A binder at this site has to satisfy two kinds of chemistry at once: the exposed edge of a β-strand offers backbone hydrogen bonds, while the side chains around it mix aromatic rings with charged glutamates and arginines. The target is a nuclear transport factor 2 family protein from Agromyces, and the design is a 68-residue minibinder. All structures and binding outcomes here come from computer prediction, with nothing measured at the bench.

Target sequence: MNRNSTTSEHPVVAKAMEAMAAHDARSLAALFADLGSVEDENERHIGARAIRRWFAATPPIEHELLREYAFGPEVELVARAHGDYPQSPLSFRYRFTIDGERIRTLRISLL

Starting binder: DLNEAYARLEDGKYYPVKILKQEEGEDEITFYLKVEVNGKEYEVEVTKEKNDPDFLYNFFEDIEEKVQ

Structure prediction before any mutation:
Amino acid sequence: MNRNSTTSEHPVVAKAMEAMAAHDARSLAALFADLGSVEDENERHIGARAIRRWFAATPPIEHELLREYAFGPEVELVARAHGDYPQSPLSFRYRFTIDGERIRTLRISLL
Amino acid sequence: DLNEAYARLEDGKYYPVKILKQEEGEDEITFYLKVEVNGKEYEVEVTKEKNDPDFLYNFFEDIEEKVQ
Repeated sequence: MNRNSTTSEHPVVAKAMEAMAAHDARSLAALFADLGSVEDENERHIGARAIRRWFAATPPIEHELLREYAFGPEVELVARAHGDYPQSPLSFRYRFTIDGERIRTLRISLL
Repeated sequence: DLNEAYARLEDGKYYPVKILKQEEGEDEITFYLKVEVNGKEYEVEVTKEKNDPDFLYNFFEDIEEKVQ
């Protein structure tokens, strides 16, 4: 199987990373549960509309998936993020809490 | 499943982990695990603090040490 190394083993997380790679804020927000949230830079974005606005305001970023850990509903990715910003690339932790086939929370922090 | 775990490391390899049972103490949880590495199965035990903000990372680091 010729698998892209940037793809998560968790189906929901893989879809989220695909939406981010496509810079598709609507597809990304649709993966979240009702009142699901993203926490980035100590700011929470709750609900689909807030999540779309948050992501649309971010620059396009390409991720190189370095590590993935999963335990129960928790999935953590460590990814090197390449984008049009001065410190690129930087490594980030993406911590997902999954609820069924949806994302309850995503917390993003610098590694 | 909620009682299953895995890691995928920078080498691209997939490490499935099954949680056989948990014993919860006041501040710590001890996990009894079945881990497959290169086709061999290991039964290992790790103990972690409940409120460790780096729980997943530390959990898998302890496993890696025990199966080497």

At the start, the binder's first strand pairs with the target's edge, with backbone hydrogen bonds from binder E4, Y6, R8 and E10 to target G72, A70, E68 and L66. The binder's helix and sheet gather around target Y69 and F71. Each variant is built on the working design, meaning the best design so far, and is compared with it. Changes are always to the binder.

L2→D puts an acid in the binder's N-terminal loop, where the leucine only grazes target G72 and P73. Carrying this change, the binder is predicted to interact more strongly with the target than the starting design does, and D2 is kept. The aspartate just brushes target G72, while binder L56 gains contact with target V75. The local contacts do not explain the gain, which may be indirect.

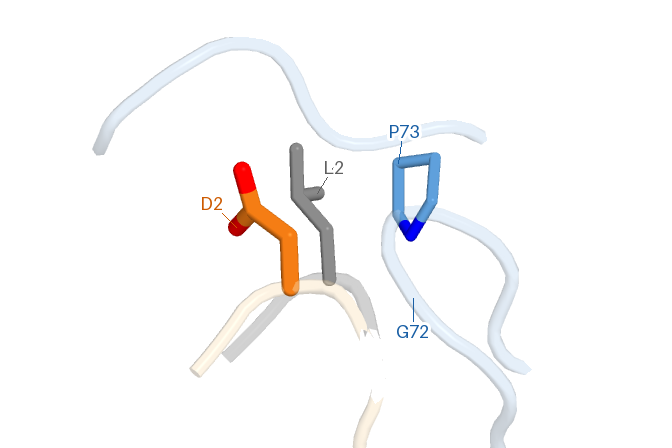
L2→D near target G72 and P73, with the old side chain in gray, the new one in orange and target residues in blue. Dashes in these pictures mark polar contacts in a single prediction; the description keeps to bonds found in a majority of the models.

F60→H replaces a helix phenylalanine that rests against target Y69 and A70. The prediction is that this may leave the binder far less potent than the working design, so F60 stays. No reliable bound arrangement emerges, leaving no new contacts to read. A smaller, more polar ring is plausibly a poor cover for this nonpolar patch.

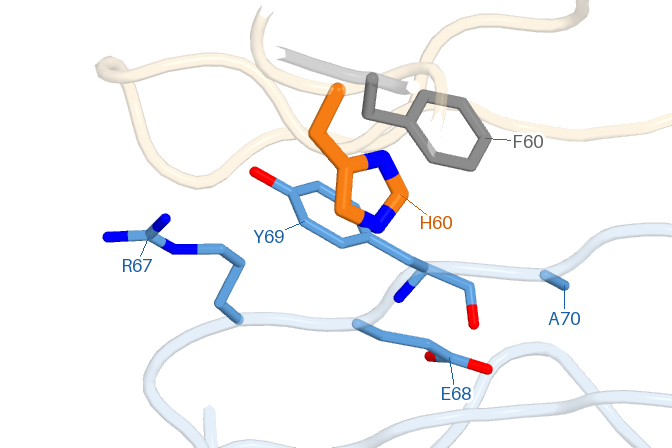
F60→H, with the variant laid onto the earlier design's pose, beside target R67, E68, Y69 and A70.

R8→K and P16→N come together. In the first strand, R8 lies against target E9 and hydrogen-bonds to the backbones of target T7 and E68; P16, in the second strand, has no lasting target contact. The pair probably improves binding, by the model's estimate, and both are carried forward. K8 keeps the E68 bond and E9 packing, gives up the T7 bond and forms a salt bridge with E9. N16 stays off the target, and binder F60 loses target A70. The salt bridge may help, but an effect of N16 on the fold cannot be separated from it.

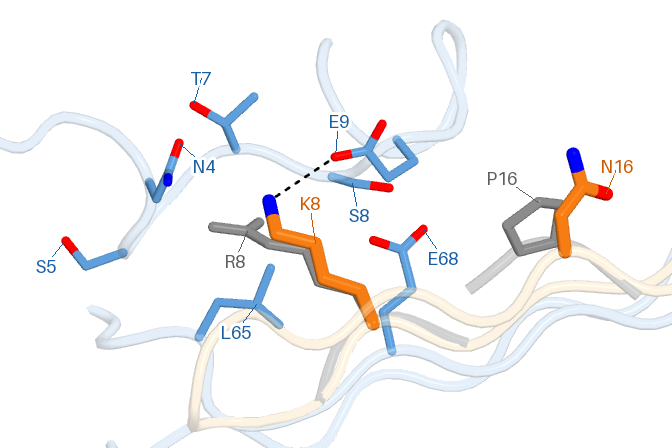
R8→K and P16→N, with target residues including T7, E9 and E68.

Y57→K and E64→Q both alter the helix, where Y57 leans on target Y69 and binder E64 makes no consistent target contact. In predicted affinity, this variant is likely on par with the working design, and it is not adopted. K57 still leans on Y69 and Q64 stays clear, while binder E10 trades its backbone bond to target L66 for packing against target R67. Lysine's hydrocarbon stem may be an adequate substitute for the ring.

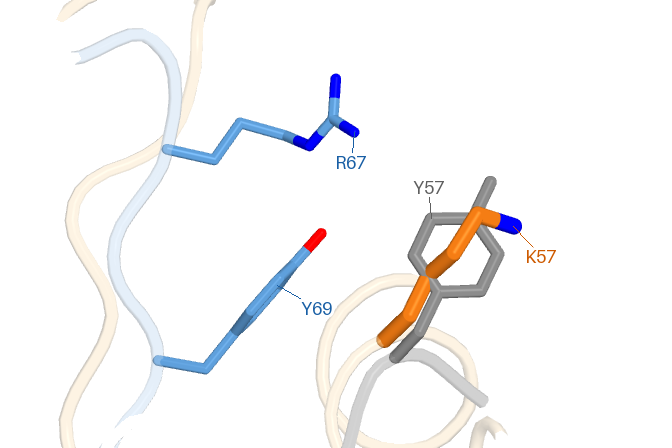
Y57→K beside target R67 and Y69.

L56→G and Y57→F change helix neighbours: L56 nestles among target Y69, F71 and E74, and Y57 touches Y69. With these changes, the modelled interaction is strongly disfavoured, and neither is kept. F57 holds on to Y69, but G56 hardly reaches it, and binder E4 loses its backbone bond to target G72. Glycine removes packing and tends to destabilize helices, making it the likelier cause, though the variant does not isolate it.

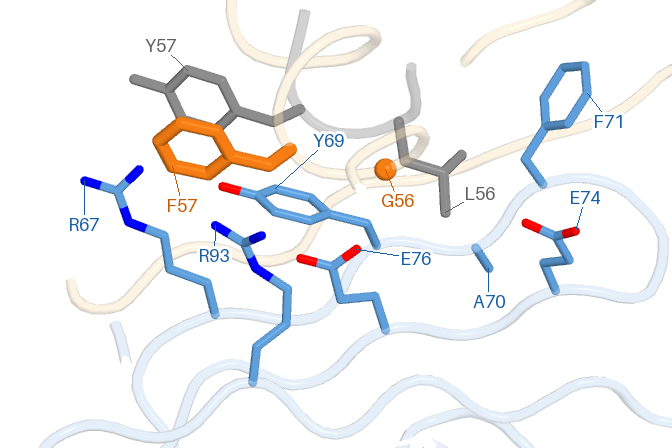
L56→G and Y57→F, with target residues including Y69, F71 and E74.

F55→V shrinks a helix residue that sits against target F71. Predicted affinity goes down, so F55 remains. The valine has no stable contact with the target, presumably because its short, branched side chain cannot span the distance to F71.

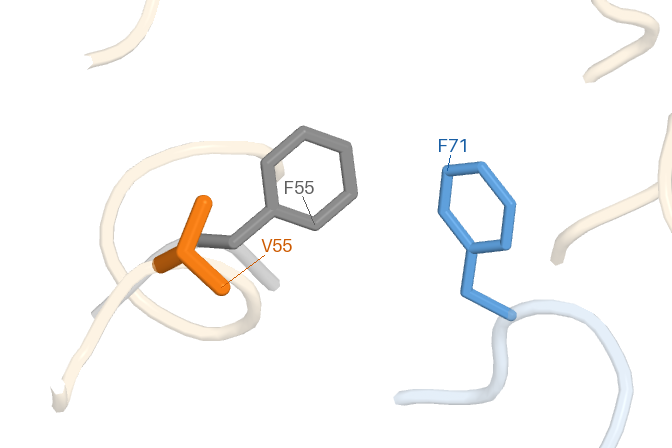
F55→V beside target F71.

F31→A removes a third-strand ring that also meets target F71, and E64→D shortens the helix glutamate, which has no regular target partner. Carrying both, the binder forms a much weaker computed interaction than the working design, which stands. Neither new residue engages the target, and binder F59 loses its own contact with F71. This suggests that the pocket around F71 loosens, although D64 could also weaken the helix.

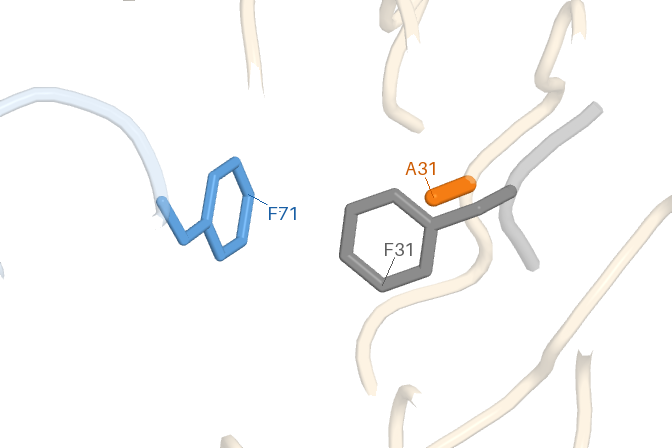
F31→A beside target F71.

F31→Q changes that same F71-facing phenylalanine on its own. As modelled, it may render the binder less potent, and it is set aside. Glutamine only skims F71, while binder L9 picks up target R67. This single change supports the idea that position 31 needs a large nonpolar surface to meet the target's ring.

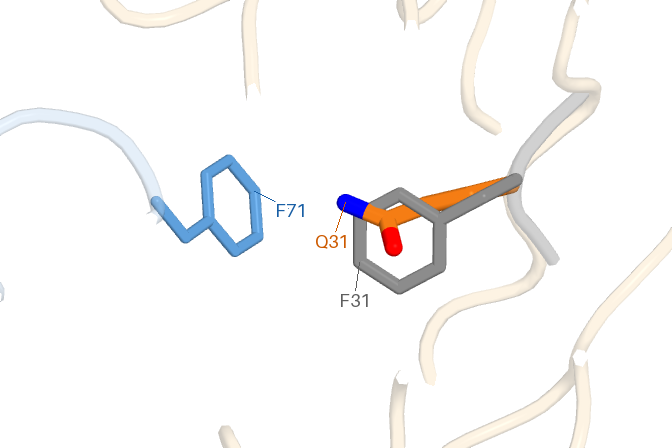
F31→Q beside target F71.

F31→L and F59→W alter two rings that touch target F71, one from the sheet and one from the helix. Together they probably impair binding severely, according to the prediction, and both phenylalanines stay. W59 still contacts F71 but L31 does not, and binder L9 again gains target R67. Being hydrophobic may not be enough at position 31 without sufficient reach, though the bulky tryptophan could share the blame.

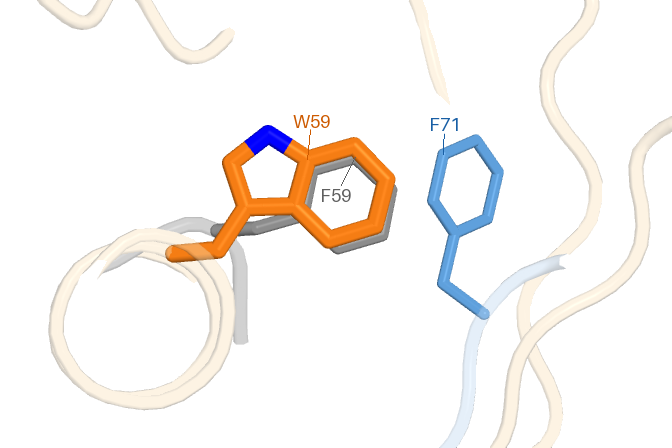
F59→W beside target F71.

Y57→E puts an acid in place of the helix tyrosine that lies on target Y69. The computed result is a binder likely tighter than the working design, and E57 is carried forward. It keeps the Y69 contact and forms salt bridges with target R67 and R93, which appear to outweigh the nearby negative charge of target E76. Since lysine is tolerated here alongside E64→Q, the benefit seems to come from these particular pairings more than from a strict demand for negative charge.

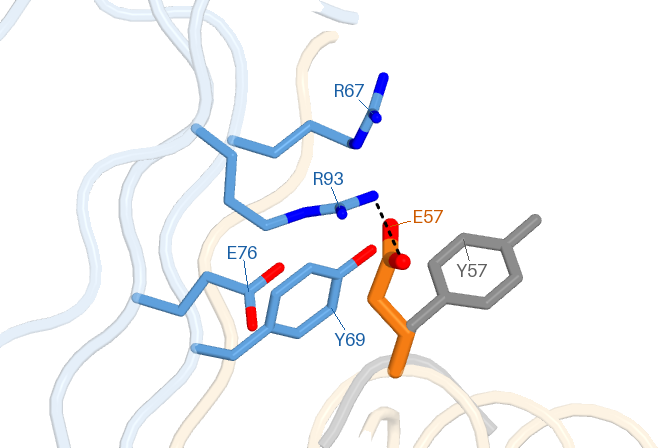
Y57→E among target R67, Y69, E76 and R93.

D2→N neutralizes the loop aspartate, which lightly brushes target F71, G72 and P73, and F59→W enlarges a ring in contact with F71. In this variant, interaction with the target is expected to be disfavoured, and the working design is unchanged. Both new residues keep their predecessors' contacts, so these offer no explanation. W59 has now appeared in two losing variants, but never alone.

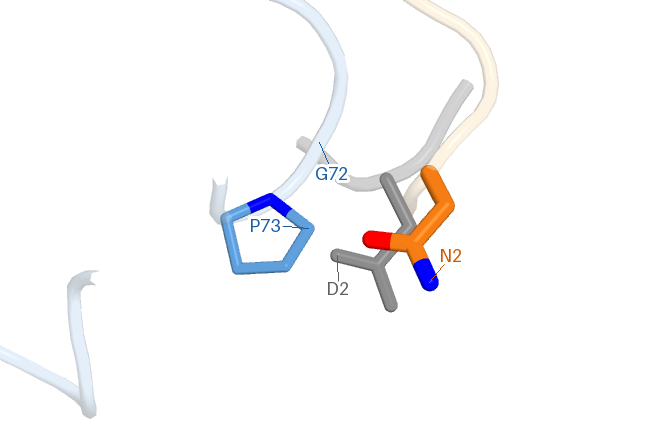
D2→N near target G72 and P73.

I19→V trims a second-strand residue that touches target F71, while E64→L makes the unengaged helix position hydrophobic. Predicted affinity goes up, and both changes join the working design. V19 still meets F71, and L64 now reaches target Y69. Binder L56 and F60 gain target V75 and A70 respectively, while binder L9 and E57 let go of Y69. New leucine cover for Y69 is a plausible reason, but the smaller valine may also let the surfaces settle together.

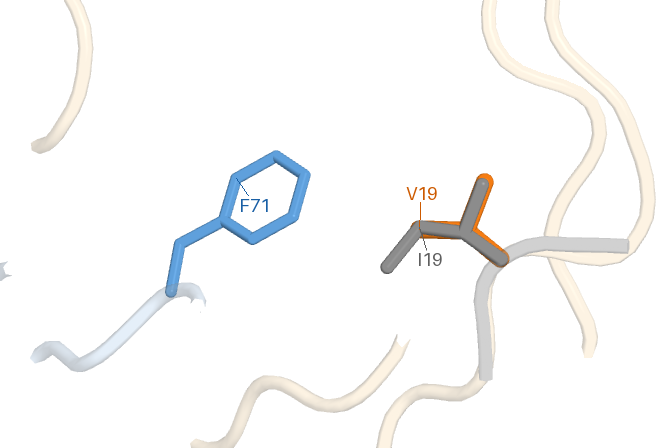
I19→V beside target F71.

K8→M removes a charge from the first strand, and F60→K adds one to the helix. K8 has a salt bridge to target E9 and hydrogen bonds to the backbones of target N4, T7 and E68; F60 covers target Y69 and A70. Carrying the pair, the binder is predicted to interact far more weakly, and neither change is kept. The model cannot place it on the target with confidence. Either change could be responsible, although the earlier histidine result suggests that position 60 tolerates polar groups poorly.

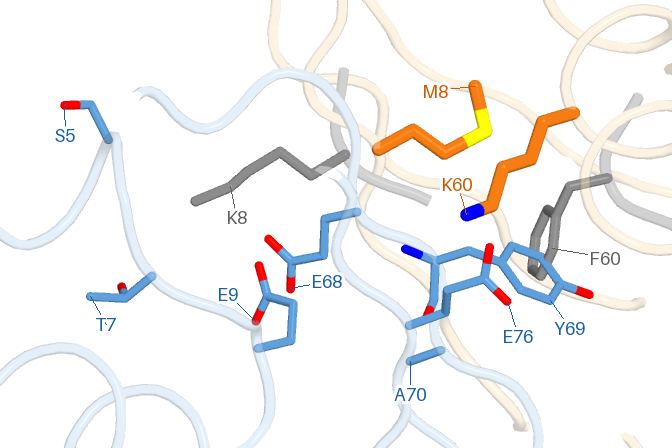
K8→M and F60→K, with target residues including T7, E9, Y69 and A70.

D1→L changes the terminal residue, which grazes target G72, and L56→F enlarges the leucine seated among target Y69, A70, F71, E74 and V75. By the model's estimate, these may make the binder much less potent, so both are dropped. L1 makes no lasting contact. F56 loses V75 but reaches target E76 and R95, and binder L9 regains Y69. Meanwhile, binder D54 loses its salt bridge to R95, K8 its bond to target T7, and L64 its contact with Y69. The larger ring may push its neighbours out of place, though its effect is not isolated.

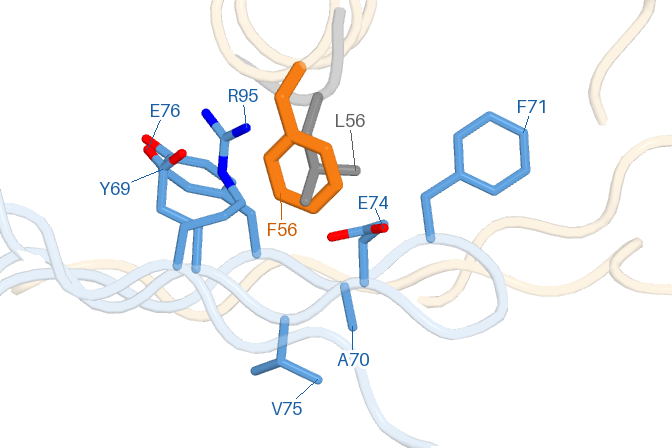
L56→F, with target residues including Y69, F71, E74, E76 and R95.

E4→K reverses the charge of a first-strand residue whose backbone bonds to target G72. It probably makes no difference to modelled binding, and E4 is retained. K4 forms the same bond, as might be expected of a contact that does not involve the side chain.

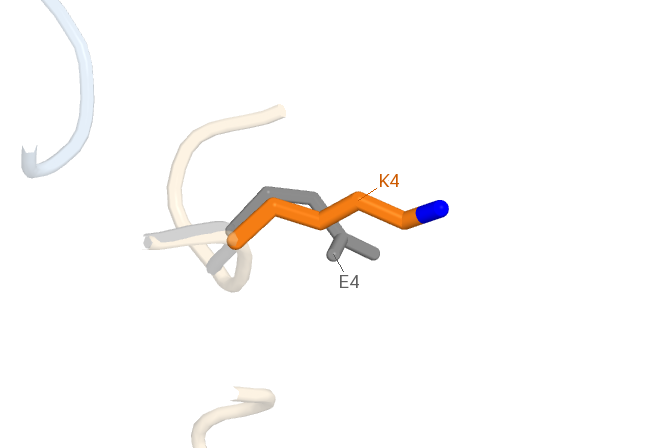
E4→K, with no target residue close enough to be drawn.

Y6→N replaces a first-strand tyrosine that lies against target E9, E68 and A70, hydrogen-bonds to E68 and the backbone of target H10, and pairs its own backbone with A70. The binder is predicted to be much looser than the working design, so Y6 stays. N6 keeps only the backbone bond. Binder K8, L56 and F60 also lose target T7, V75 and A70 respectively, while binder L9 gains target Y69 and E10 bridges to target R67. Tyrosine seems to supply both a packing surface and a far-reaching hydroxyl, which the short amide cannot match.

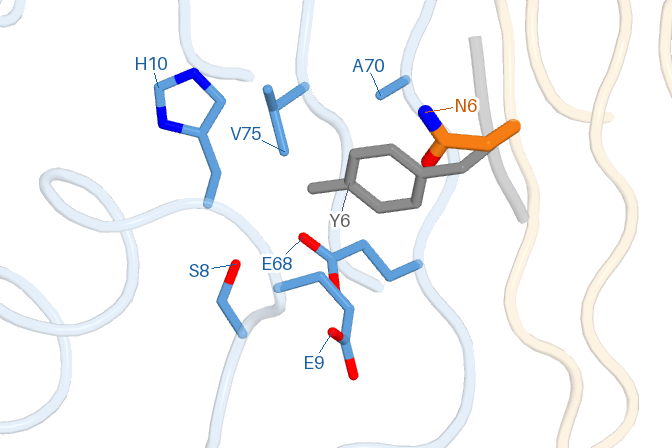
Y6→N, with target residues including E9, H10, E68 and A70.

The best design overall carries L2→D, R8→K, P16→N, I19→V, Y57→E and E64→L. Its predicted binding is far better than that of the starting design, and its interface is modelled with confidence.

Final binder: DDNEAYAKLEDGKYYNVKVLKQEEGEDEITFYLKVEVNGKEYEVEVTKEKNDPDFLENFFEDILEKVQ

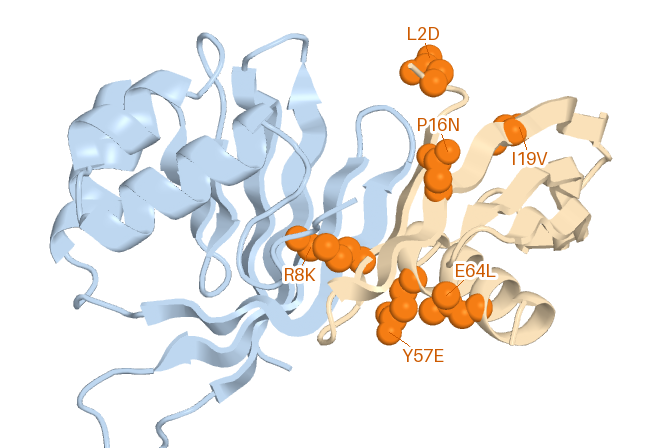
The whole final complex, with the target in pale blue, the binder in pale orange and side chains that differ from the start as orange spheres.

For this target, the predictions favour a binder strand whose backbone, at positions 4, 6, 8 and 10, pairs with the target's edge from G72 to L66. Position 4 accepts either charge, whereas position 6 favours tyrosine for its packing and hydrogen bonds. The best design also matches the surrounding charges, with binder K8 facing target E9, D54 facing target R95, and E57 between target R67 and R93. Of these, only E57 is supported by a single change. Aspartate is preferred to leucine at binder position 2, for reasons that remain unclear.

The predictions also favour a close-fitting nonpolar enclosure for the target's two rings. Binder F31, F55, F59 and V19 surround target F71, binder F60 and L64 cover target Y69, and L56 touches both. The clearest things to avoid are smaller or more polar replacements at binder positions 6, 31, 55 and 60. Glycine or phenylalanine at 56 and tryptophan at 59 also look unfavourable, though only in paired changes, which suggests that a side chain's fit matters more than its bulk.